Changes to a nanobody against sulfur reduction protein DsrE

The target was the bacterial sulfur reduction protein DsrE: MREYRVVLHINETERWQVALGNAVNLLKAVGDQAQVICLANGNAVISYENKETVAAMGELAGKGVVFQACRNSMRKMKENNKIAIDEQGLPDFVQVVPAGILALIEHQQAGYAYVKP

The starting nanobody, numbered sequentially rather than by an antibody scheme, was: DVQLVESGGGLVQAGGSLGLSCAASGTISRLIYMGWYRQAPGKQREMVATSFKGGSTYYADSAKGRFTISRDNAKNTVYLQMNSLKPEDTAVYYCNYRQTVGLSVVLSYWGQGTQVTVSS

Predicted structure:
Amino acid sequence: MREYRVVLHINETERWQVALGNAVNLLKAVGDQAQVICLANGNAVISYENKETVAAMGELAGKGVVFQACRNSMRKMKENNKIAIDEQGLPDFVQVVPAGILALIEHQQAGYAYVKP
Amino acid sequence: DVQLVESGGGLVQAGGSLGLSCAASGTISRLIYMGWYRQAPGKQREMVATSFKGGSTYYADSAKGRFTISRDNAKNTVYLQMNSLKPEDTAVYYCNYRQTVGLSVVLSYWGQGTQVTVSS
Repeated sequence: MREYRVVLHINETERWQVALGNAVNLLKAVGDQAQVICLANGNAVISYENKETVAAMGELAGKGVVFQACRNSMRKMKENNKIAIDEQGLPDFVQVVPAGILALIEHQQAGYAYVKP
Repeated sequence: DVQLVESGGGLVQAGGSLGLSCAASGTISRLIYMGWYRQAPGKQREMVATSFKGGSTYYADSAKGRFTISRDNAKNTVYLQMNSLKPEDTAVYYCNYRQTVGLSVVLSYWGQGTQVTVSS
């Protein structure tokens, strides 16, 4: 069965809008043949506490888009007071990964195309 | 390793109501999506409603306001209450469960499908 696999790498808050748009466009083009992972590290994890962005993410998660948060980034942003939540406060559709760089390598080795919007 | 048992399809007149259920059993992963998709003849299978283990729910535009997904965590069962049914809702309805294995493998499990037919 043909599949279109992509990992969208987001590391700044302002890039989420483009990344989510890419996921929408891919789903419109190929439906359930798409496998989309959105992996956030760095400052991008801050958006997981933004209610408007989380609502848009959740709609896509309901369509099967996987959302990942780098644990190291969550801890760093919490320690630096840039985010109020910890990983237990993430939206229930967000998967925590131990290290974002390792996840990105593993996704690409598993055949995901890498796109940094 | 995940088995889905669904029930509740049938024939109903337009404007009527129908309830679907889907029980999941087997090994549950870190991330659990349970929900409903449908496929009408000649169309792509489309998401109707999804429920996450933490309680969040999501609906397709065509279902909002008419359909309600709910779940019973103790039974690992999701329900779809369908009200104000229209002939356009006629489709095979599939229960869908999704999980990730490790970081990158996404597994989808599908029920056998149950026919919903809405007569005008």

All the structures and effects on binding described here came from computational prediction, and none was measured in a laboratory.

The first step made two changes to the nanobody, Ser56→Asn in CDR2 and Arg98→Tyr in CDR3. Predicted affinity fell far below that of the starting design, our template, meaning the best design so far. Asn56 kept the hydrogen bonds to target Asp92, while Tyr98 still bonded to the backbone of target Gly64 and also reached target Val66. Binder Gly55, however, lost its backbone hydrogen bond to Asp92. That hardly explained so large a drop, and neither change could be blamed alone. Both were discarded.

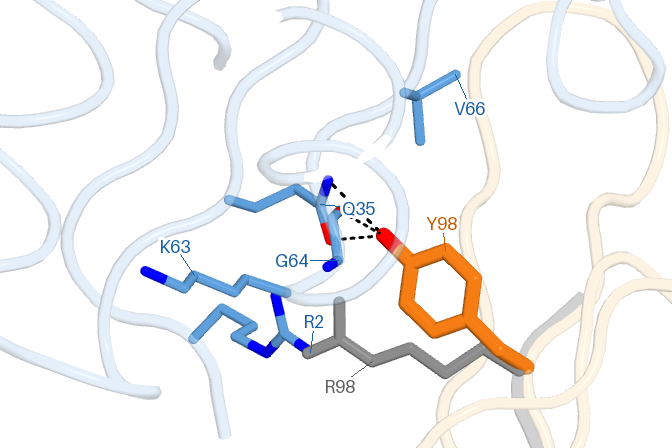
Arg98→Tyr near target Gln35, Gly64 and Val66, with the old side chain in gray, the new one in orange and target residues in blue. Dashes in these pictures mark polar contacts in a single prediction; the description keeps to bonds found in a majority of the models.

Next came Arg98→Pro on its own. The likely effect, as modelled, was weaker binding, so the template stayed. Arginine had rested against target Gly64 and bonded to its backbone, whereas proline found no lasting partner, although binder Val105 gained contacts with target Val66 and Tyr112. Proline restricts the backbone and lacks an amide hydrogen, so the cost may have come from distorting the base of CDR3.

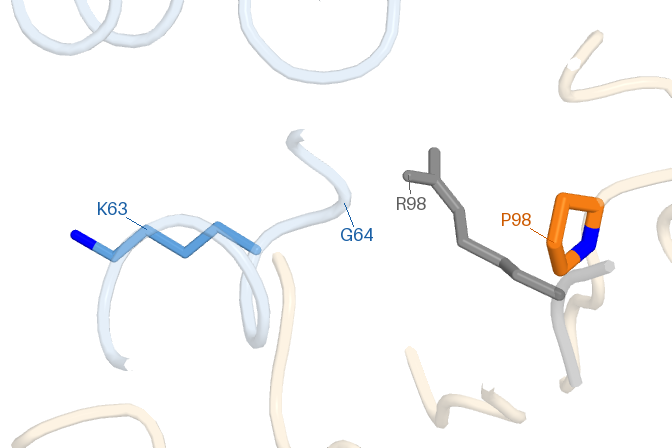
Arg98→Pro beside target Lys63 and Gly64.

Ser104→Asn and Val106→His, both in CDR3, together weakened predicted binding and were dropped. Serine had hydrogen bonded to target His107 and, through its backbone, to target Tyr112; asparagine only grazed target Glu106 and His107. Histidine settled against target Val66, which valine had merely brushed. The lost hydrogen bonds were a plausible cause, though the step did not separate the changes.

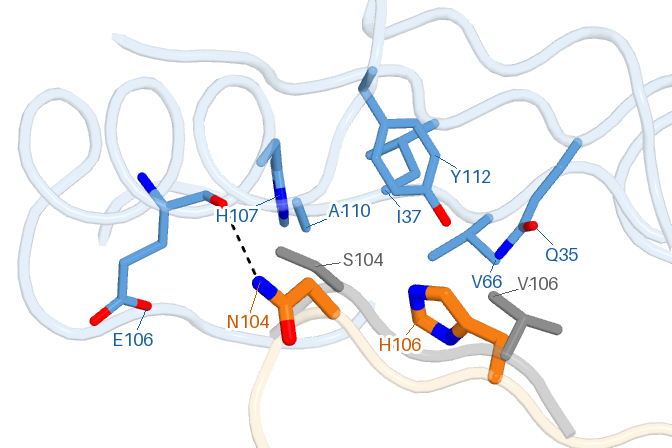
Ser104→Asn and Val106→His among target Val66, Glu106, His107 and Tyr112.

Arg30→Tyr in CDR1 was then paired with Ser104→Asp. The pair seemed to diminish computed affinity, and the template was retained. Tyr30 came just within reach of target Gln95, where arginine had held nothing. Asp104 made backbone hydrogen bonds to target Gln68 and His107 and lay against target Val97, but gave up serine's side-chain bond to His107 and the link to target Tyr112. A charged carboxylate may have fitted this spot less well than a small hydroxyl.

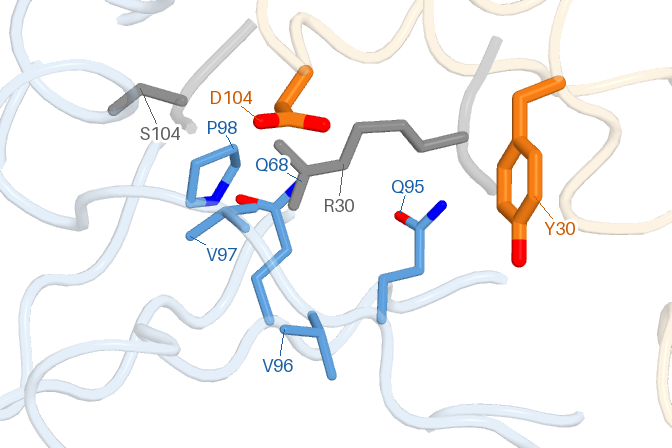
Ser104→Asp and Arg30→Tyr near target Gln68, Gln95 and Val97, with the old binder laid onto the new pose.

With Phe52→Gly and Gly55→Asp in CDR2, modelled binding was far weaker than for the template, and neither was kept. The phenyl ring had covered target Ala61, Gly62 and Phe93, and the backbone of Gly55 had bonded to target Asp92. Neither replacement held on to the target. The nanobody shifted, and its Ser56 lost Asp92 as well. Stripping a ring from a nonpolar patch and bringing one acid near another could each have contributed.

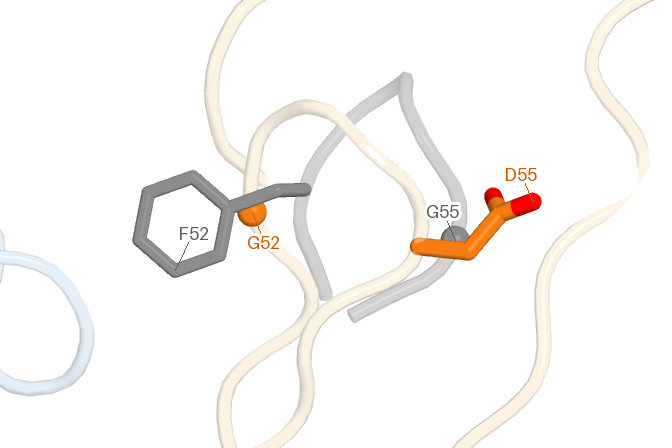
Phe52→Gly and Gly55→Asp, with the old binder laid onto the new pose and no target residue close enough to draw.

The next step combined Tyr33→Asn in CDR1 with Gly54→Ser in CDR2. Predicted affinity showed a large improvement over the template. Binder position 33 only skimmed target Ala61, before and after. Ser54, though, nestled against target Asp92 and hydrogen bonded to it, where glycine had hardly made contact. Binder Gly55 and Ser56 gave up their backbone bonds to that aspartate, and binder Val106 gained one to target His107. A hydroxyl is a good partner for a carboxylate, which may explain part of the gain, but removing the bulky tyrosine could also have mattered. Both changes went into the new template.

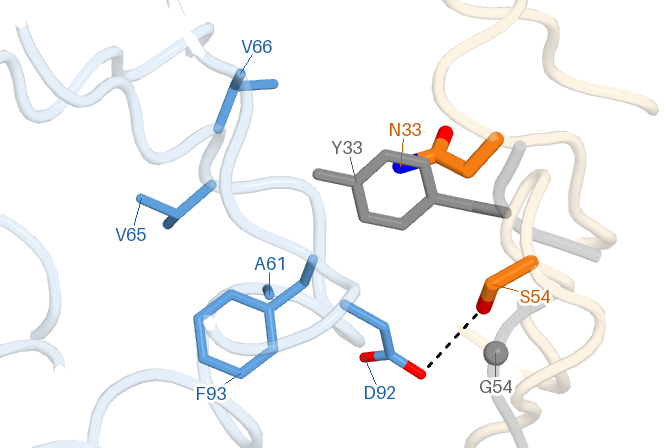
Tyr33→Asn and Gly54→Ser near target Ala61, Asp92 and Phe93.

On this template, the expected effect of Arg98→Val was that binding became neither stronger nor weaker. Arginine had by now been hydrogen bonding to target Gln35 while lying against target Gly64. Valine did neither and only brushed target Val66, suggesting that those contacts were worth little on balance. The template kept its arginine.

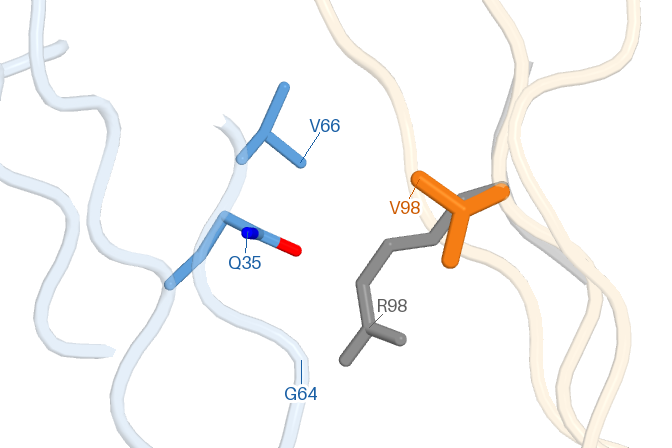
Arg98→Val beside target Gln35, Gly64 and Val66.

Arg98→Asn left predicted binding essentially unchanged and was not adopted. Asparagine lost the contacts with target Gln35 and Gly64 and made no stable ones of its own. Since that cost so little, proline's earlier penalty more probably reflected its backbone, although it had been tried on a different template.

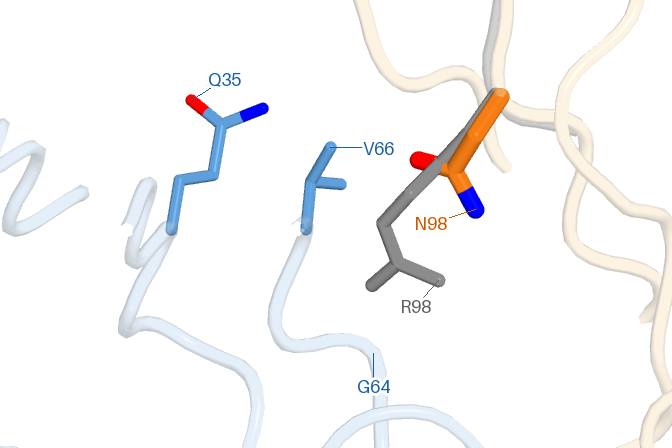
Arg98→Asn beside target Gln35, Gly64 and Val66.

Thr50→Tyr in CDR2, together with Ser108→Ala in CDR3, seemed to diminish modelled affinity sharply, so both were set aside. Threonine had hydrogen bonded to the backbone of target Gly62. Tyrosine spread over target Gly62, Lys63 and Gly64 without that bond, and the binder's framework Met47 lost its hold on Gly62 and Lys63. Binder position 108 remained at the fringe of target Gln35. The ring may have crowded a close fit, though it was never tried alone.

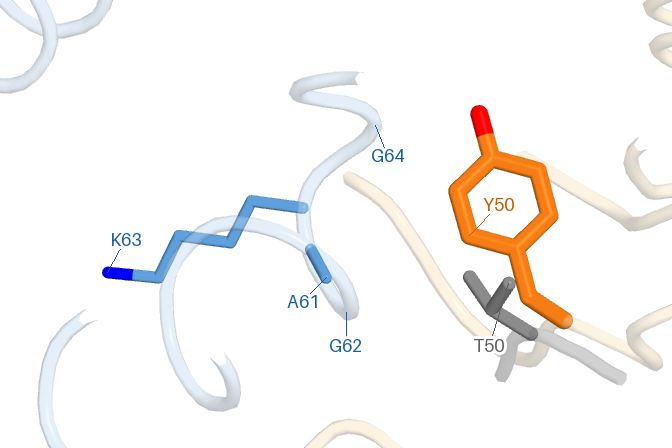
Thr50→Tyr next to target Ala61, Gly62, Lys63 and Gly64.

With Ser104→His in place, binding was predicted to be weaker than for the template, which kept its serine. Histidine preserved the backbone bonds to target Gln68 and His107 and a side-chain bond to target Glu106, but lost the backbone bond to that glutamate. It also pressed against target Leu102, while the neighboring binder Leu103 lost both Leu102 and Pro98 of the target. The larger side chain apparently gained its contacts at its neighbor's expense.

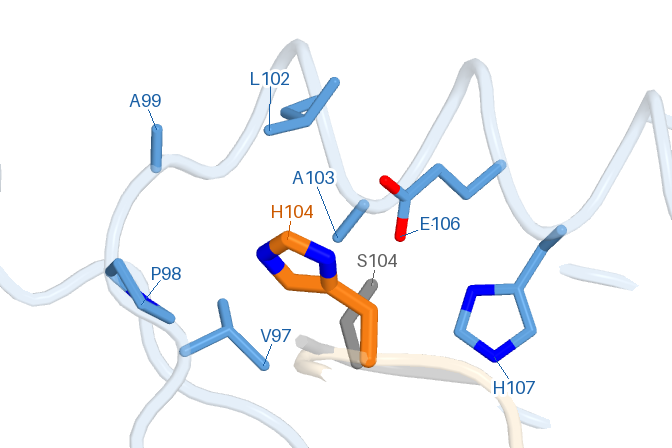
Ser104→His among target Val97, Leu102, Ala103, Glu106 and His107.

Then came Leu103→Met and Val106→Met in CDR3. Computed affinity declined steeply from the template, and the pair was discarded. Met103 stayed on target Pro98 and Leu102, trading target Glu106 for Val97. Val106 had touched target Ile37 and Val66 and made backbone bonds to target His107 and Tyr112; Met106 kept only Val66 and added target Gln35. Binder Ile32 also came away from target Val66 and Gln95. Flexible methionines may have seated the loop less well than the branched residues did.

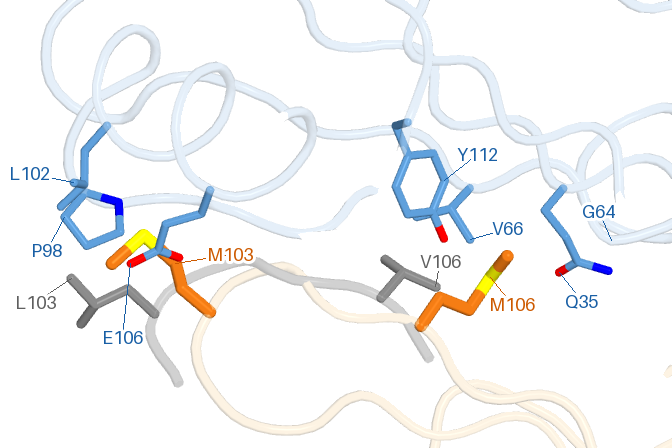
Val106→Met and Leu103→Met near target Gln35, Val66, Pro98 and Leu102.

For Asn33→Arg in CDR1 with Thr100→Leu in CDR3, the predicted effect was much weaker binding, and the template stood. Arginine, like asparagine, made only glancing contact around target Ala61. Leucine, having no hydroxyl, lost threonine's hydrogen bond to target Gln95. Binder Ile32 also left target Val66, and binder Val106 lost its bond to target His107. Either larger residue could have disturbed the adjacent loops.

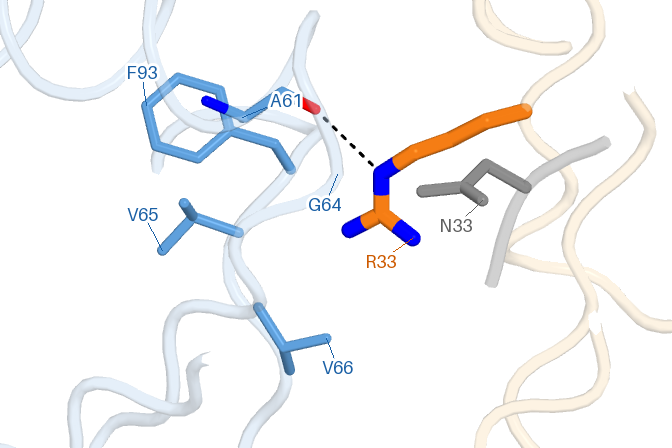
Asn33→Arg near target Ala61, Gly64 and Val65.

Thr50→Leu and Tyr58→Leu, both in CDR2, greatly weakened modelled binding and were not carried forward. Leu50 still lay on target Gly62 but could not bond to its backbone. Leu58 scarcely reached target Gly58 and Gly62, which the tyrosine had covered, and binder Ser54 lost its bond to target Asp92. Glycines leave a helix face flat and its backbone exposed, which probably suited a ring and a hydroxyl better than two leucines.

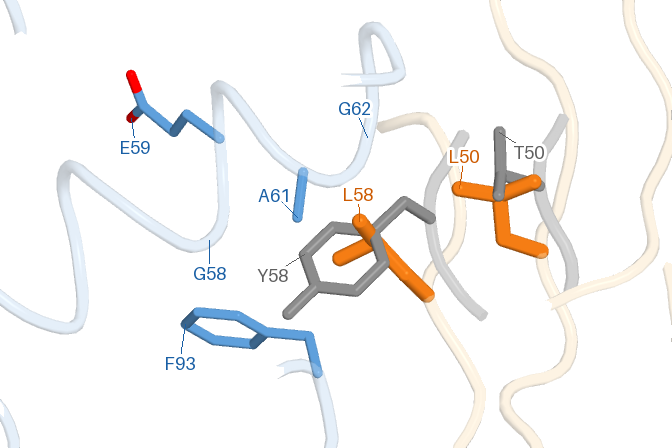
Tyr58→Leu and Thr50→Leu beside target Gly58, Gly62 and Phe93.

Ile32→Val in CDR1 with Phe52→Trp in CDR2 appeared to reduce predicted affinity severely, leaving the template as it was. The shorter valine lost isoleucine's contacts with target Val66 and Gln95. Tryptophan kept target Ala61 and Phe93 but exchanged target Gly62 for Asp92. The nanobody moved, and despite some new contacts, its Met47 and Tyr58 came off Gly62 and its Thr50 lost the hydrogen bond there. Even conservative changes in size, it seemed, could upset this fit, though their shares were unclear.

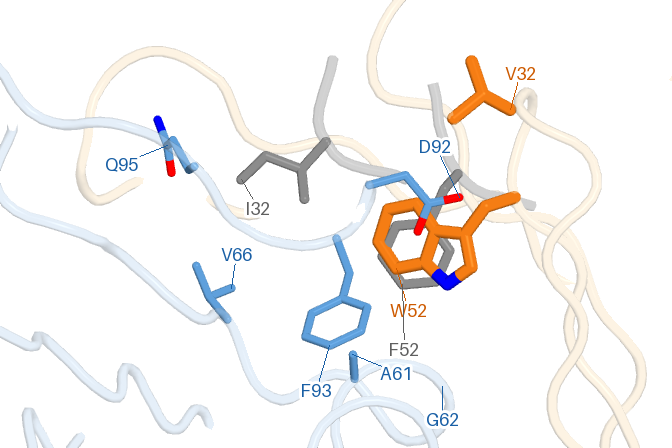
Phe52→Trp and Ile32→Val near target Ala61, Val66, Asp92, Phe93 and Gln95.

With Ser104→Arg in place, expected binding was weaker than for the template, so serine stayed. Arginine formed a salt bridge with target Glu106 and extended over target Pro98 and Leu102. Yet the backbone bond to Glu106 disappeared, and binder Leu103 again lost target Leu102. As with histidine, the extra bulk probably cost more than the new contacts returned.

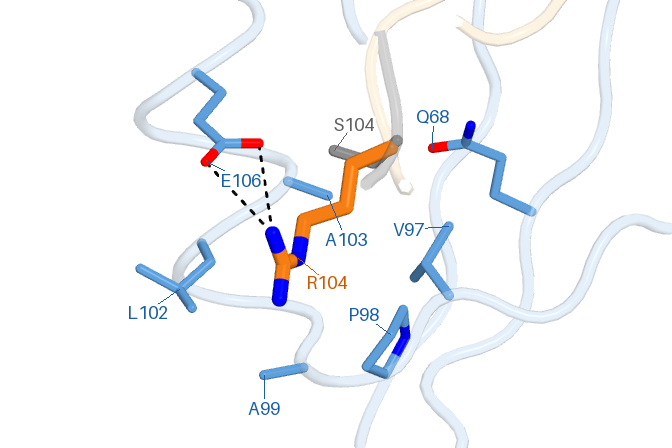
Ser104→Arg among target Gln68, Val97, Pro98, Leu102 and Glu106.

Another step made the change Leu107→Glu in CDR3. Predicted affinity improved over the template, and the change was kept. Neither leucine nor glutamate had any persistent contact with the target, so the contacts did not explain the gain. One possibility was that a charged residue suited a solvent-facing position better.

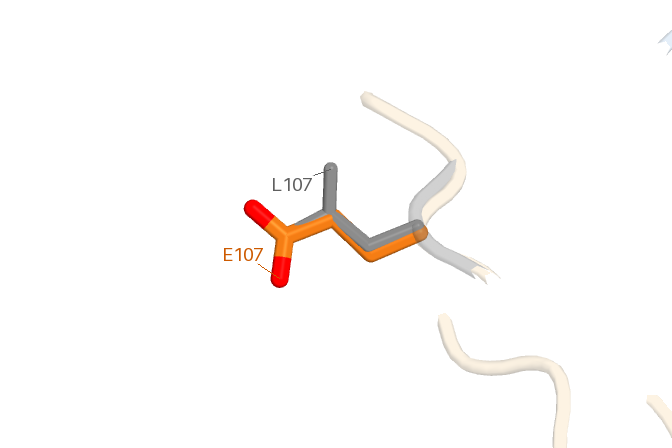
Leu107→Glu, with no target residue close enough to draw.

The best design overall carried Tyr33→Asn, Gly54→Ser and Leu107→Glu. It was predicted to bind far better than the start, with a confidently modelled interface, and its sequence was: DVQLVESGGGLVQAGGSLGLSCAASGTISRLINMGWYRQAPGKQREMVATSFKSGSTYYADSAKGRFTISRDNAKNTVYLQMNSLKPEDTAVYYCNYRQTVGLSVVESYWGQGTQVTVSS

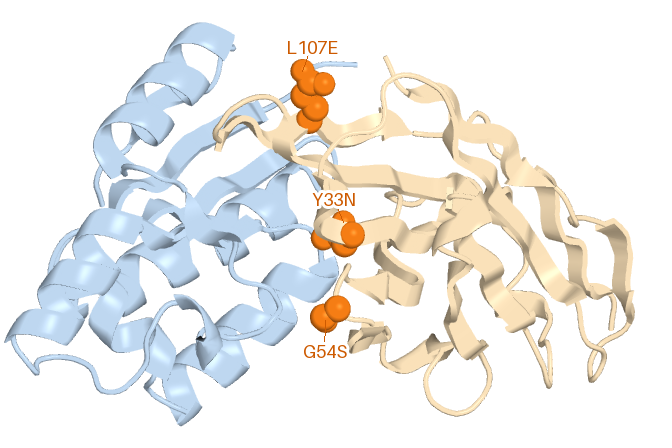
The whole final complex, with the target in pale blue, the binder in pale orange and the side chains that differ from the start as orange spheres.

So what did this target want from a binder? Around CDR2, the predictions favored a close fit to the target helix bearing Gly58 and Gly62: a small hydrogen bond donor at binder position 50, and aromatic rings like those of Phe52 and Tyr58, with Phe52 also meeting target Phe93. They favored small hydroxyl side chains, Ser54 and Ser56, facing target Asp92, with Ser54 sharing its credit with Asn33. In the modelled framework, Met47 lay along that same helix and Arg45 formed a salt bridge with target Asp32, though neither was varied.

In the other loops, the predictions favored branched nonpolar residues at binder positions 32, 103 and 106, threonine at 100, and a compact serine at 104, an arrangement that let the CDR3 backbone bond to target Gln68, Glu106, His107 and Tyr112. Binder position 98 tolerated valine or asparagine, and position 107 did better with glutamate than leucine. The predictions argued against proline at 98 and bulk at 104, even when it brought a salt bridge. On the less direct evidence of paired changes, they also argued against enlarging Thr50, resizing Phe52, or placing an acid beside the target's Asp92.